Student: The target is a C-type cytochrome from the Terrabacteria group: MNRVAVAALSMAVLLTACGGTDTSGPEPTGAARSGEELFSQRILGSNAGCITCHSLDPDTRLVGPSIAGVAARAGSRVPGLRAEDYLRQSIVEPSAFVVDGFEDGKMPADWEEMLSPEEVEALVAYLLTLQ

The starting nanobody, numbered sequentially like the target, is: DVQLVESGGGLVQAGGSLGLSCAASGTTFIILDMGWYRQAPGKQREMVATSFLDGSTVYADSAKGRFTISRDNAKNTVYLQMNSLKPEDTAVYYCNYLILLPGGKAQSYWGQGTQVTVSS

Folding the sequences together gives this model.
């Protein structure tokens, strides 16, 4: 039998995604998941990774302050600065506000050079999930 | 300057036990994590166990239930207790320390390695 034209079906196919997203609990997704992955690195470039100096346990103090529940506190740290903007400032300009009881100069000052803007926003998105 | 010295390797029969230690000398640096890695001939180096500054630990699947990492921060020393050893555990074992440097910088340091040989 003959040439049946190939339907150029575009196939649409669509690849629908497979995958259902798993919504069990408050696990980060999207940009926040990328931020969690960055936060969890042992070392980033020449800098100590976030998890090595910041604990997720509210009762644990390391080189830096615990970040447990940080989203709930961030909006009241600097008058006039929204939580998202405070968290971004804390990453890219850490000396602008130093939490009481911690030394200035222990958090790297060059994250803006080491991370892309998208990576900074991913970290902020992750930190905002930490209610 | 940080120098790491491993000890405790050797020859042991299958089913036996060995304890490794690794001490950092000449430093008061903050040590962020301390870990053990191993490399068998012809294979890539792999993590065996890591002890983090907050006291938590992580093990490779091949080590879980048989190996125990511990650290003594006062002595800047990490230990690996290896029990129920198998011939597949034969490798050079290295310690690795992640050290916090000024300005939030970090550097990892390796020991020279200690041979562990498990005979069948």
């Amino acid at each position: 039998m003959n040439r049946v034209a190939v339907a150029a079906l575009s196939m649409a196919v669509l690849l629908t995604a497979c995958g259902g997203t798993d919504t069990s609990g408050p696990e980060p997704t999207g940009a926040a998941r990328s931020g969690e992955e960055l936060f969890s690195q042992r070392i980033l470039g020449s800098n100590a990774g976030c998890i090595t100096c910041h604990s997720l346990d509210p009762d644990t103090r390391l080189v830096g302050p615990s970040i447990a529940g940080v989203a709930a506190r961030a909006g009241s740290r600097v008058p006039g600065l929204r939580a998202e903007d405070y968290l971004r400032q804390s990453i890219v300009e850490p000396s602008a506000f130093v939490v009481d009881g911690f030394e200035d100069g222990k958090m790297p000052a060059d994250w803006e050079e080491m991370l892309s803007p998208e990576e900074v926003e991913a970290l902020v998105a992750y930190l905002l999930t930490l209610q | 300057d940080v120098q790491l010295v491993e000890s405790g390797g050797g020859l042991v029969q299958a089913g036996g036990s060995l304890g490794l230690s690794c001490a950092a000398s000449g430093t008061t640096f903050i040590i962020l994590d301390m870990g053990w890695y191993r490399q068998a001939p012809g294979k890539q180096r792999e993590m065996v166990a890591t002890s983090f500054l907050d006291g938590s630990t992580v093990y490779a699947d091949s080590a879980k239930g048989r190996f125990t990492i511990s650290r003594d921060n006062a002595k800047n020393t990490v230990y690996l207790q290896m029990n129920s050893l198998k011939p597949e555990d034969t490798a050079v074992y290295y310690c690795n320390y992640l050290i916090l440097l000024p300005g939030g910088k970090a550097q990892s340091y390796w020991g020279q390695g200690t041979q562990v040989t498990v005979s069948s």

Tutor: All the structures and binding outcomes we discuss are computed by a model, not measured.

Student: What does Q107K, in the binder's CDR3, do?

Tutor: It gives a better predicted binder and becomes the template, the design that later edits build on. Neither glutamine nor lysine keeps a contact with the target, so there is no direct explanation. Around the target's R42, the binder's F52 settles against the arginine, while N96 loses its hydrogen bond and D33 loses its packing but keeps its salt bridge.

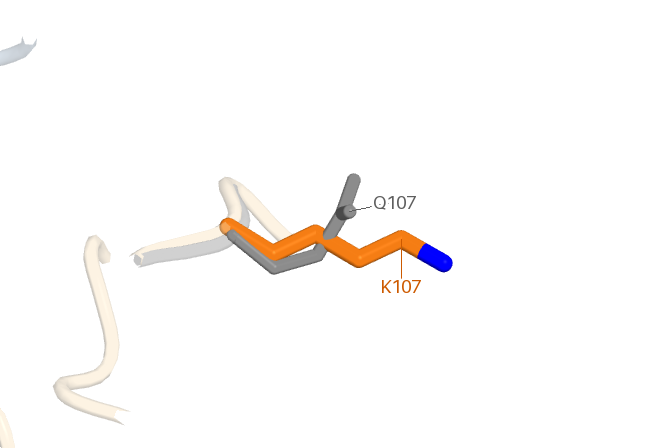
Q107K, with no target residue near enough to draw; close-ups show old side chains in gray, new ones in orange and target residues in blue. Dashes in these pictures mark polar contacts in a single prediction; only those that persist from model to model count as bonds in the text.

Student: What about L32P in CDR1 with F52Y in CDR2?

Tutor: That mutant ranks lower, so the template stays. Proline still lies against the target's T52, as leucine does, but tyrosine gives up phenylalanine's contact with R42. The binder's I30 and L53 also leave the target's V63 and L62. N96 regains its hydrogen bond and L98 reaches the target's I43 and T52, apparently without compensating. Either edit could be responsible.

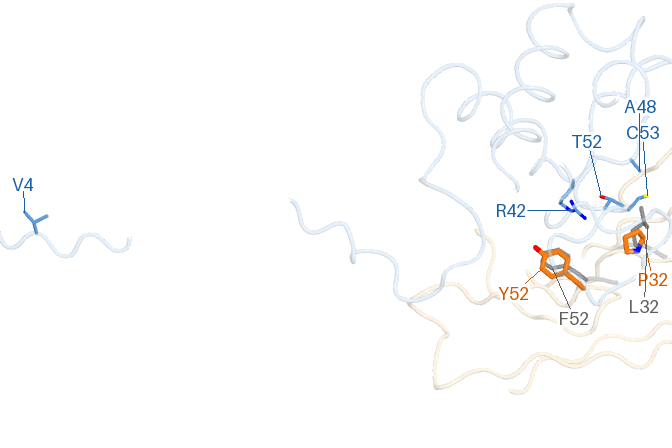
L32P and F52Y near the target's R42, A48, T52 and C53.

Student: And D54M in CDR2 with A106H in CDR3?

Tutor: Predicted affinity decreases sharply, and the model finds no reliable way to dock the mutant. In the template, D54 rests against the target's L62, while A106 sits against A48 and forms a backbone hydrogen bond with S46. Histidine may be too bulky for such a close approach, though I cannot separate its effect from the methionine's.

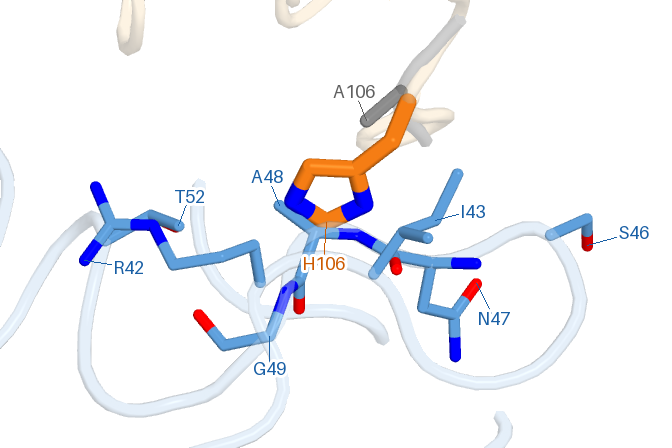
A106H overlaid on the template's pose, near the target's S46, N47 and A48.

Student: Suppose CDR3 takes two aromatic residues, L100F and G104Y.

Tutor: The pair is predicted to destabilize the complex greatly. The template's L100 makes a hydrophobic contact with the target's V63, and G104 bonds backbone to backbone with A48. Two added rings might crowd this region or reshape the loop, but the mutant's placement is too uncertain to tell.

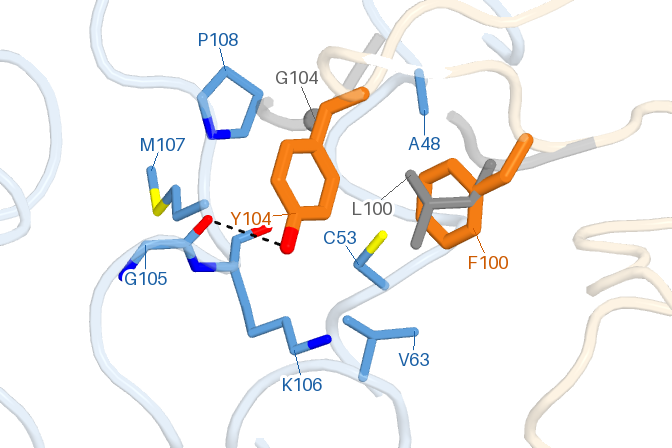
L100F and G104Y near the target's A48, C53, V63 and P108.

Student: What if F52G removes the binder's ring at that position?

Tutor: The ranking is about the same, and the template keeps F52. Where phenylalanine leans against the target's R42, glycine only grazes it. An aromatic ring can pair favorably with arginine, but this contact seems dispensable.

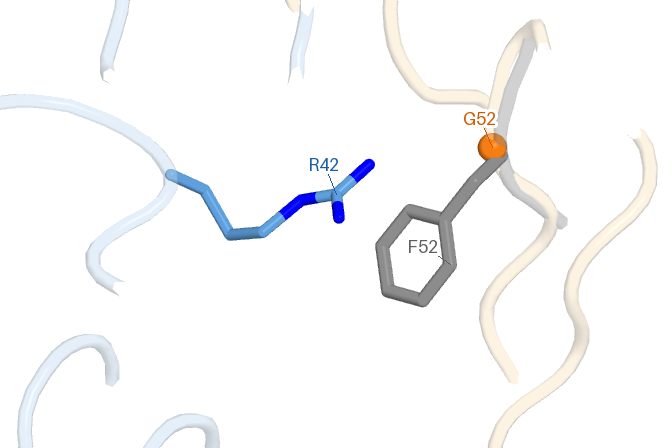
F52G beside the target's R42, with the old binder overlaid on the new pose.

Student: How does L32P fare alongside L98Y, in CDR3?

Tutor: This is a far poorer predicted binder, with no trustworthy pose. In the template, L32 touches the target's T52 and L98 touches R42. Proline restricts the backbone, and tyrosine needs more room than leucine. Both mutants containing L32P lose ground, but each carries a second edit, so the proline's share is unknown.

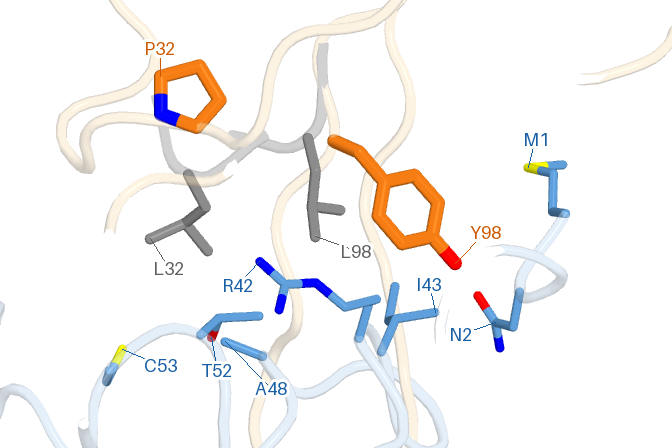
L32P and L98Y overlaid on the template's pose, near the target's R42, I43 and T52.

Student: Back in CDR2, what happens with F52L?

Tutor: It is predicted to bind more weakly. Leucine does not hold phenylalanine's contact with the target's R42, although the binder's N96 recovers its hydrogen bond there. Glycine gives up most of the same contact at no clear cost, so the contacts do not account for this drop.

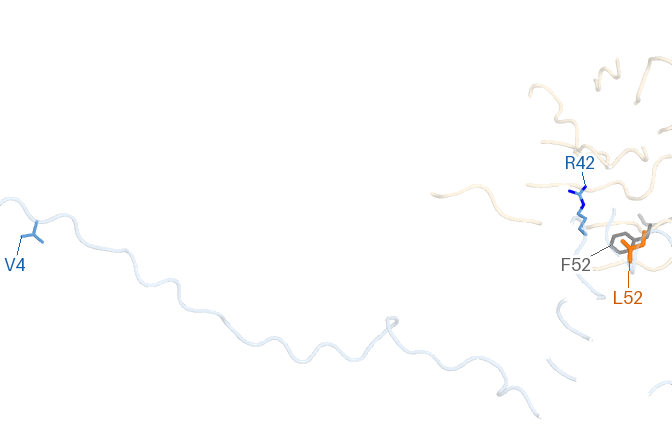
F52L near the target's V4 and R42.

Student: G104A adds one methyl group to CDR3. What follows?

Tutor: A large decrease in predicted affinity. Alanine keeps the backbone hydrogen bond to the target's A48 and adds a contact with P108. Elsewhere, the binder's F52 leaves R42, D33 and N96 engage it more, and L98 reaches I43. None of that explains so big a loss. My inference is that the loop favors a backbone shape that glycine adopts more easily than other residues.

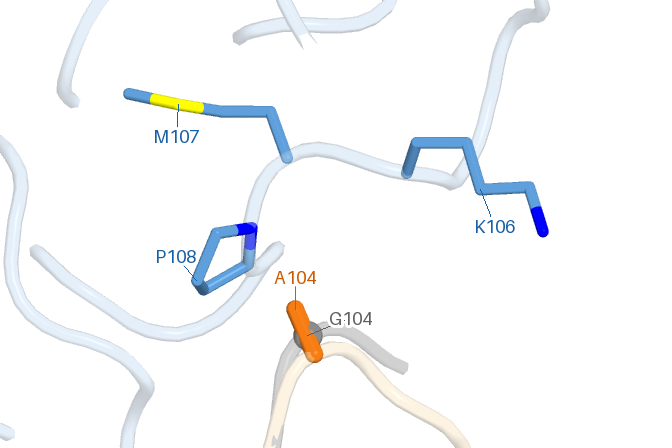
G104A beside the target's K106, M107 and P108.

Student: What about reversing a charge in CDR1, with D33R?

Tutor: The mutant ranks far lower. The template's D33 forms a salt bridge with the target's R42, whereas the mutant cannot be placed with any certainty. The likely reason is that a short acidic partner for R42 becomes a long, positive side chain that repels it.

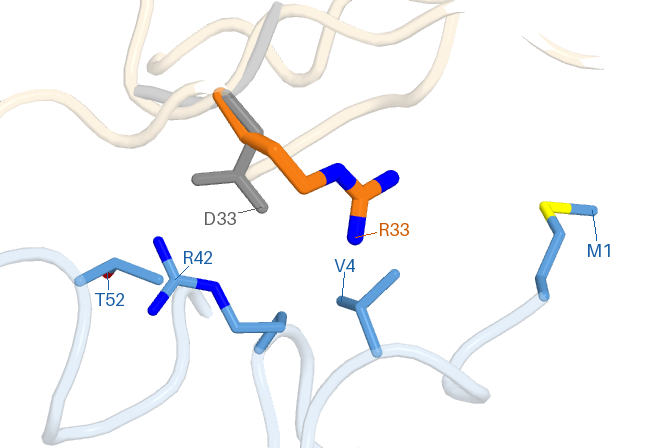
D33R overlaid on the template's pose, near the target's R42 and T52.

Student: And the opposite reversal in CDR3, K105D?

Tutor: It is predicted to bind much more weakly, again without a dependable pose. The binder's K105 lies along the target's S46 and N47, hydrogen bonds to both and forms a salt bridge with D110. Aspartate is shorter, has no side-chain donor for those bonds and shares D110's charge, so it probably undoes several interactions at once.

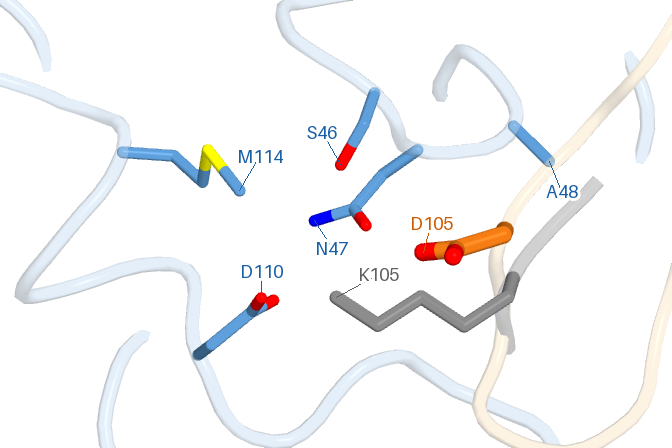
K105D near the target's S46, N47 and D110.

Student: What comes of F29D in CDR1 with S108Y in CDR3?

Tutor: Predicted affinity increases, and this mutant becomes the template, retaining Q107K. Serine at binder position 108 has no lasting target contact, but tyrosine reaches the target's I43, a hydrophobic side chain well suited to a ring. Position 29 stays off the target either way. The new contact is a plausible cause, though neither edit appears alone, so the credit belongs to the pair.

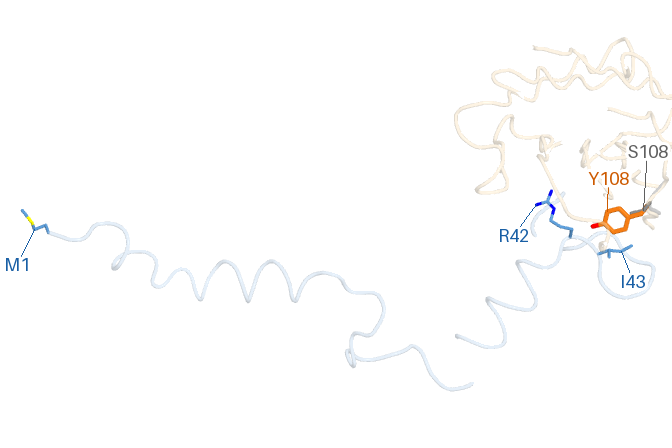
S108Y near the target's M1, R42 and I43.

Student: On this template, what does D54L do in CDR2?

Tutor: It makes a poorer predicted binder. Both aspartate and leucine rest against the target's L62. Pairing two leucines sounds attractive, but it brings no new contact, and the contacts leave the loss unexplained. Perhaps aspartate helps shape the CDR2 turn, as it often does in loops.

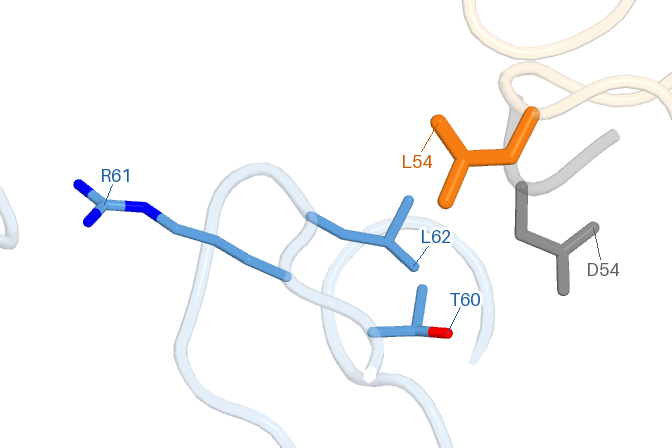
D54L near the target's T60, R61 and L62.

Student: How about L100R in CDR3?

Tutor: That edit is predicted to destabilize the complex. Arginine trades leucine's contact with the target's V63 for one with C53 and a hydrogen bond to the backbone of K106. The binder's L98 and A106 pick up I43, while D54 comes away from L62. The new hydrogen bond may not repay the cost of putting a charge in a partly hydrophobic site.

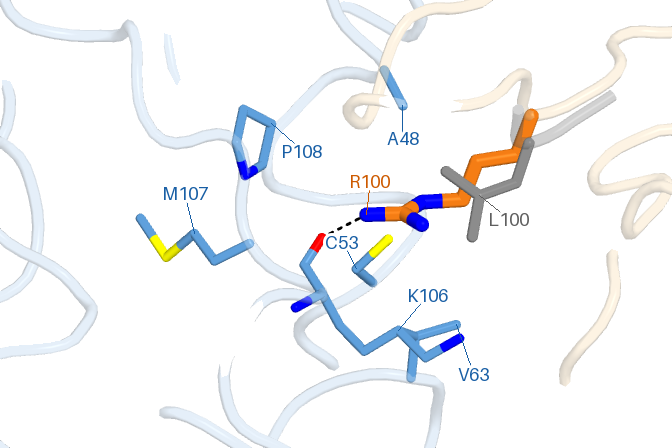
L100R near the target's C53, V63 and K106.

Student: What if F52W enlarges the ring in CDR2?

Tutor: Predicted affinity is essentially unchanged, so F52 stays. Tryptophan lies against the target's R42 just as phenylalanine does. With both glycine and tryptophan tolerated, and leucine not, this position follows no simple rule of size.

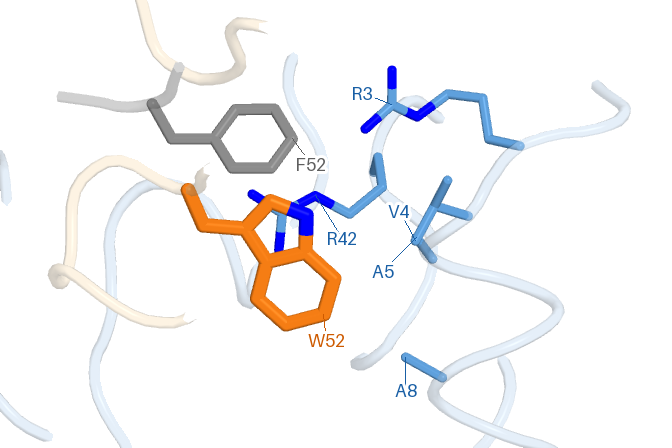
F52W near the target's V4, A8 and R42.

Student: What happens when D33Q in CDR1 accompanies L100F in CDR3?

Tutor: The combination ranks lower. Glutamine touches the target's R42 and hydrogen bonds to it, but the salt bridge is gone. Phenylalanine keeps leucine's contact with V63 and adds the target's A48, C53 and K106, while the binder's K105 gains packing against N47. Losing the charge pair may outweigh those additions, or the ring may itself fit poorly; this mutant cannot distinguish the two.

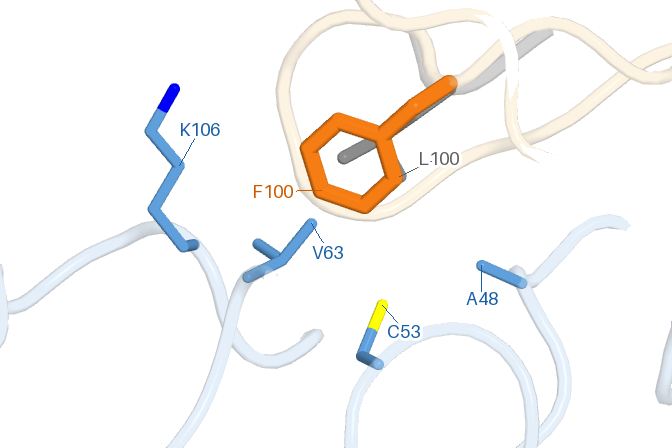
L100F among the target's A48, C53, V63 and K106.

Student: And K107E, at the CDR3 position changed earlier?

Tutor: It ranks about level with the template, which keeps K107. Lysine only brushes the target's I43, and glutamate makes no persistent contact. Since the charge can be reversed with so little effect, the earlier predicted gain from Q107K probably does not come from attraction to the target.

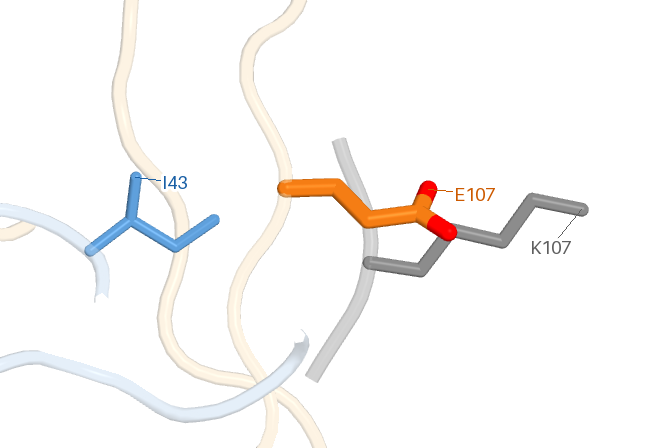
K107E near the target's I43.

Student: What about D54E in CDR2 with G104Y in CDR3?

Tutor: Together they are predicted to bind more weakly. Glutamate stays against the target's L62. Tyrosine preserves the backbone bond to A48 and adds contacts with the target's K106 and P108. The binder's L98 and A106 gain I43 and K105 gains packing against N47, but L100 leaves V63. Either edit may be at fault. Tyrosine can evidently be accommodated, so any preference for glycine seems more about loop shape than room alone.

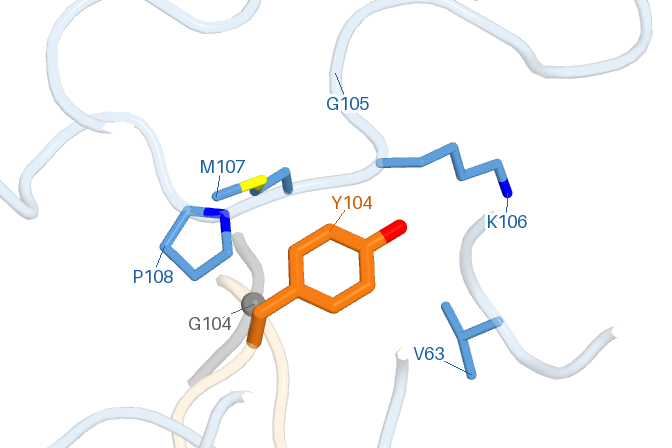
G104Y near the target's V63, K106 and P108.

Student: What does the neighboring CDR3 edit G103P do?

Tutor: Predicted affinity decreases. Glycine and proline alike only skim the target's G105 and P108, and the binder's K105 and A106 actually gain packing against N47 and I43. Lost contacts are therefore no explanation. Proline may force the loop's backbone into a less suitable shape.

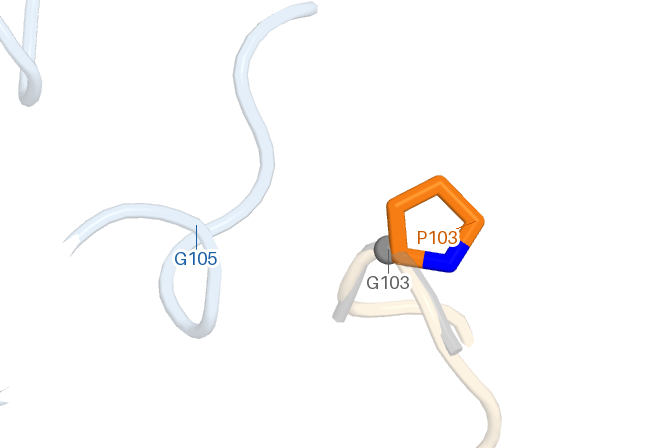
G103P beside the target's G105.

Student: Which design is best overall?

Tutor: The one carrying Q107K, F29D and S108Y. It ranks far higher than the starting nanobody, and its interface is modelled with confidence. Its sequence is: DVQLVESGGGLVQAGGSLGLSCAASGTTDIILDMGWYRQAPGKQREMVATSFLDGSTVYADSAKGRFTISRDNAKNTVYLQMNSLKPEDTAVYYCNYLILLPGGKAKYYWGQGTQVTVSS

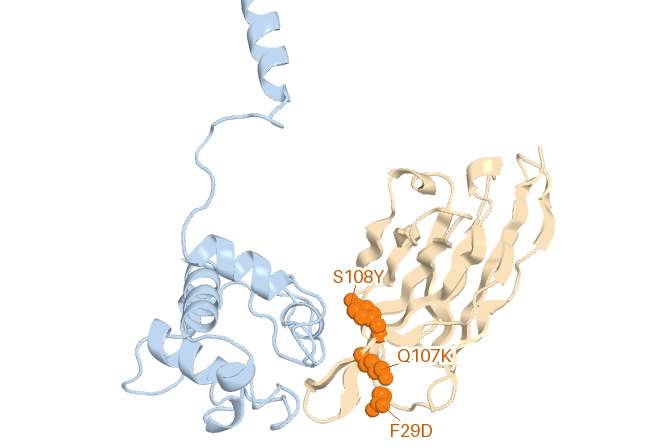
The final complex, with the target in pale blue, the binder in pale orange and the side chains that differ from the start as orange spheres.

Student: So what does this target want from a binder?

Tutor: The predictions favor two charge pairs: an acidic residue at binder position 33 facing the target's R42, and lysine at 105 reaching the target's S46, N47 and D110. Reversing either charge brings a large predicted loss. They also favor a CDR3 whose backbone bonds to the target's A48 and S46 through G104 and A106. Keep glycine at 103 and 104, and probably a small residue at 106.

Around that core, the favored design places binder leucines 32, 53, 98 and 100 against the target's T52, L62, R42 and V63, respectively. D54 also meets L62, and Y108 covers I43, though its predicted benefit is seen only together with F29D. Binder position 107 accepts either charge, and 52 accepts phenylalanine, tryptophan or glycine.

The predictions argue against leucine at 52 or 54, arginine at 100 and proline at 103. Proline at 32 and rings at 98, 100 or 106 are suspect, though they appear only in paired edits. Extra contacts alone are a poor guide here, since several mutants gain them and still rank lower.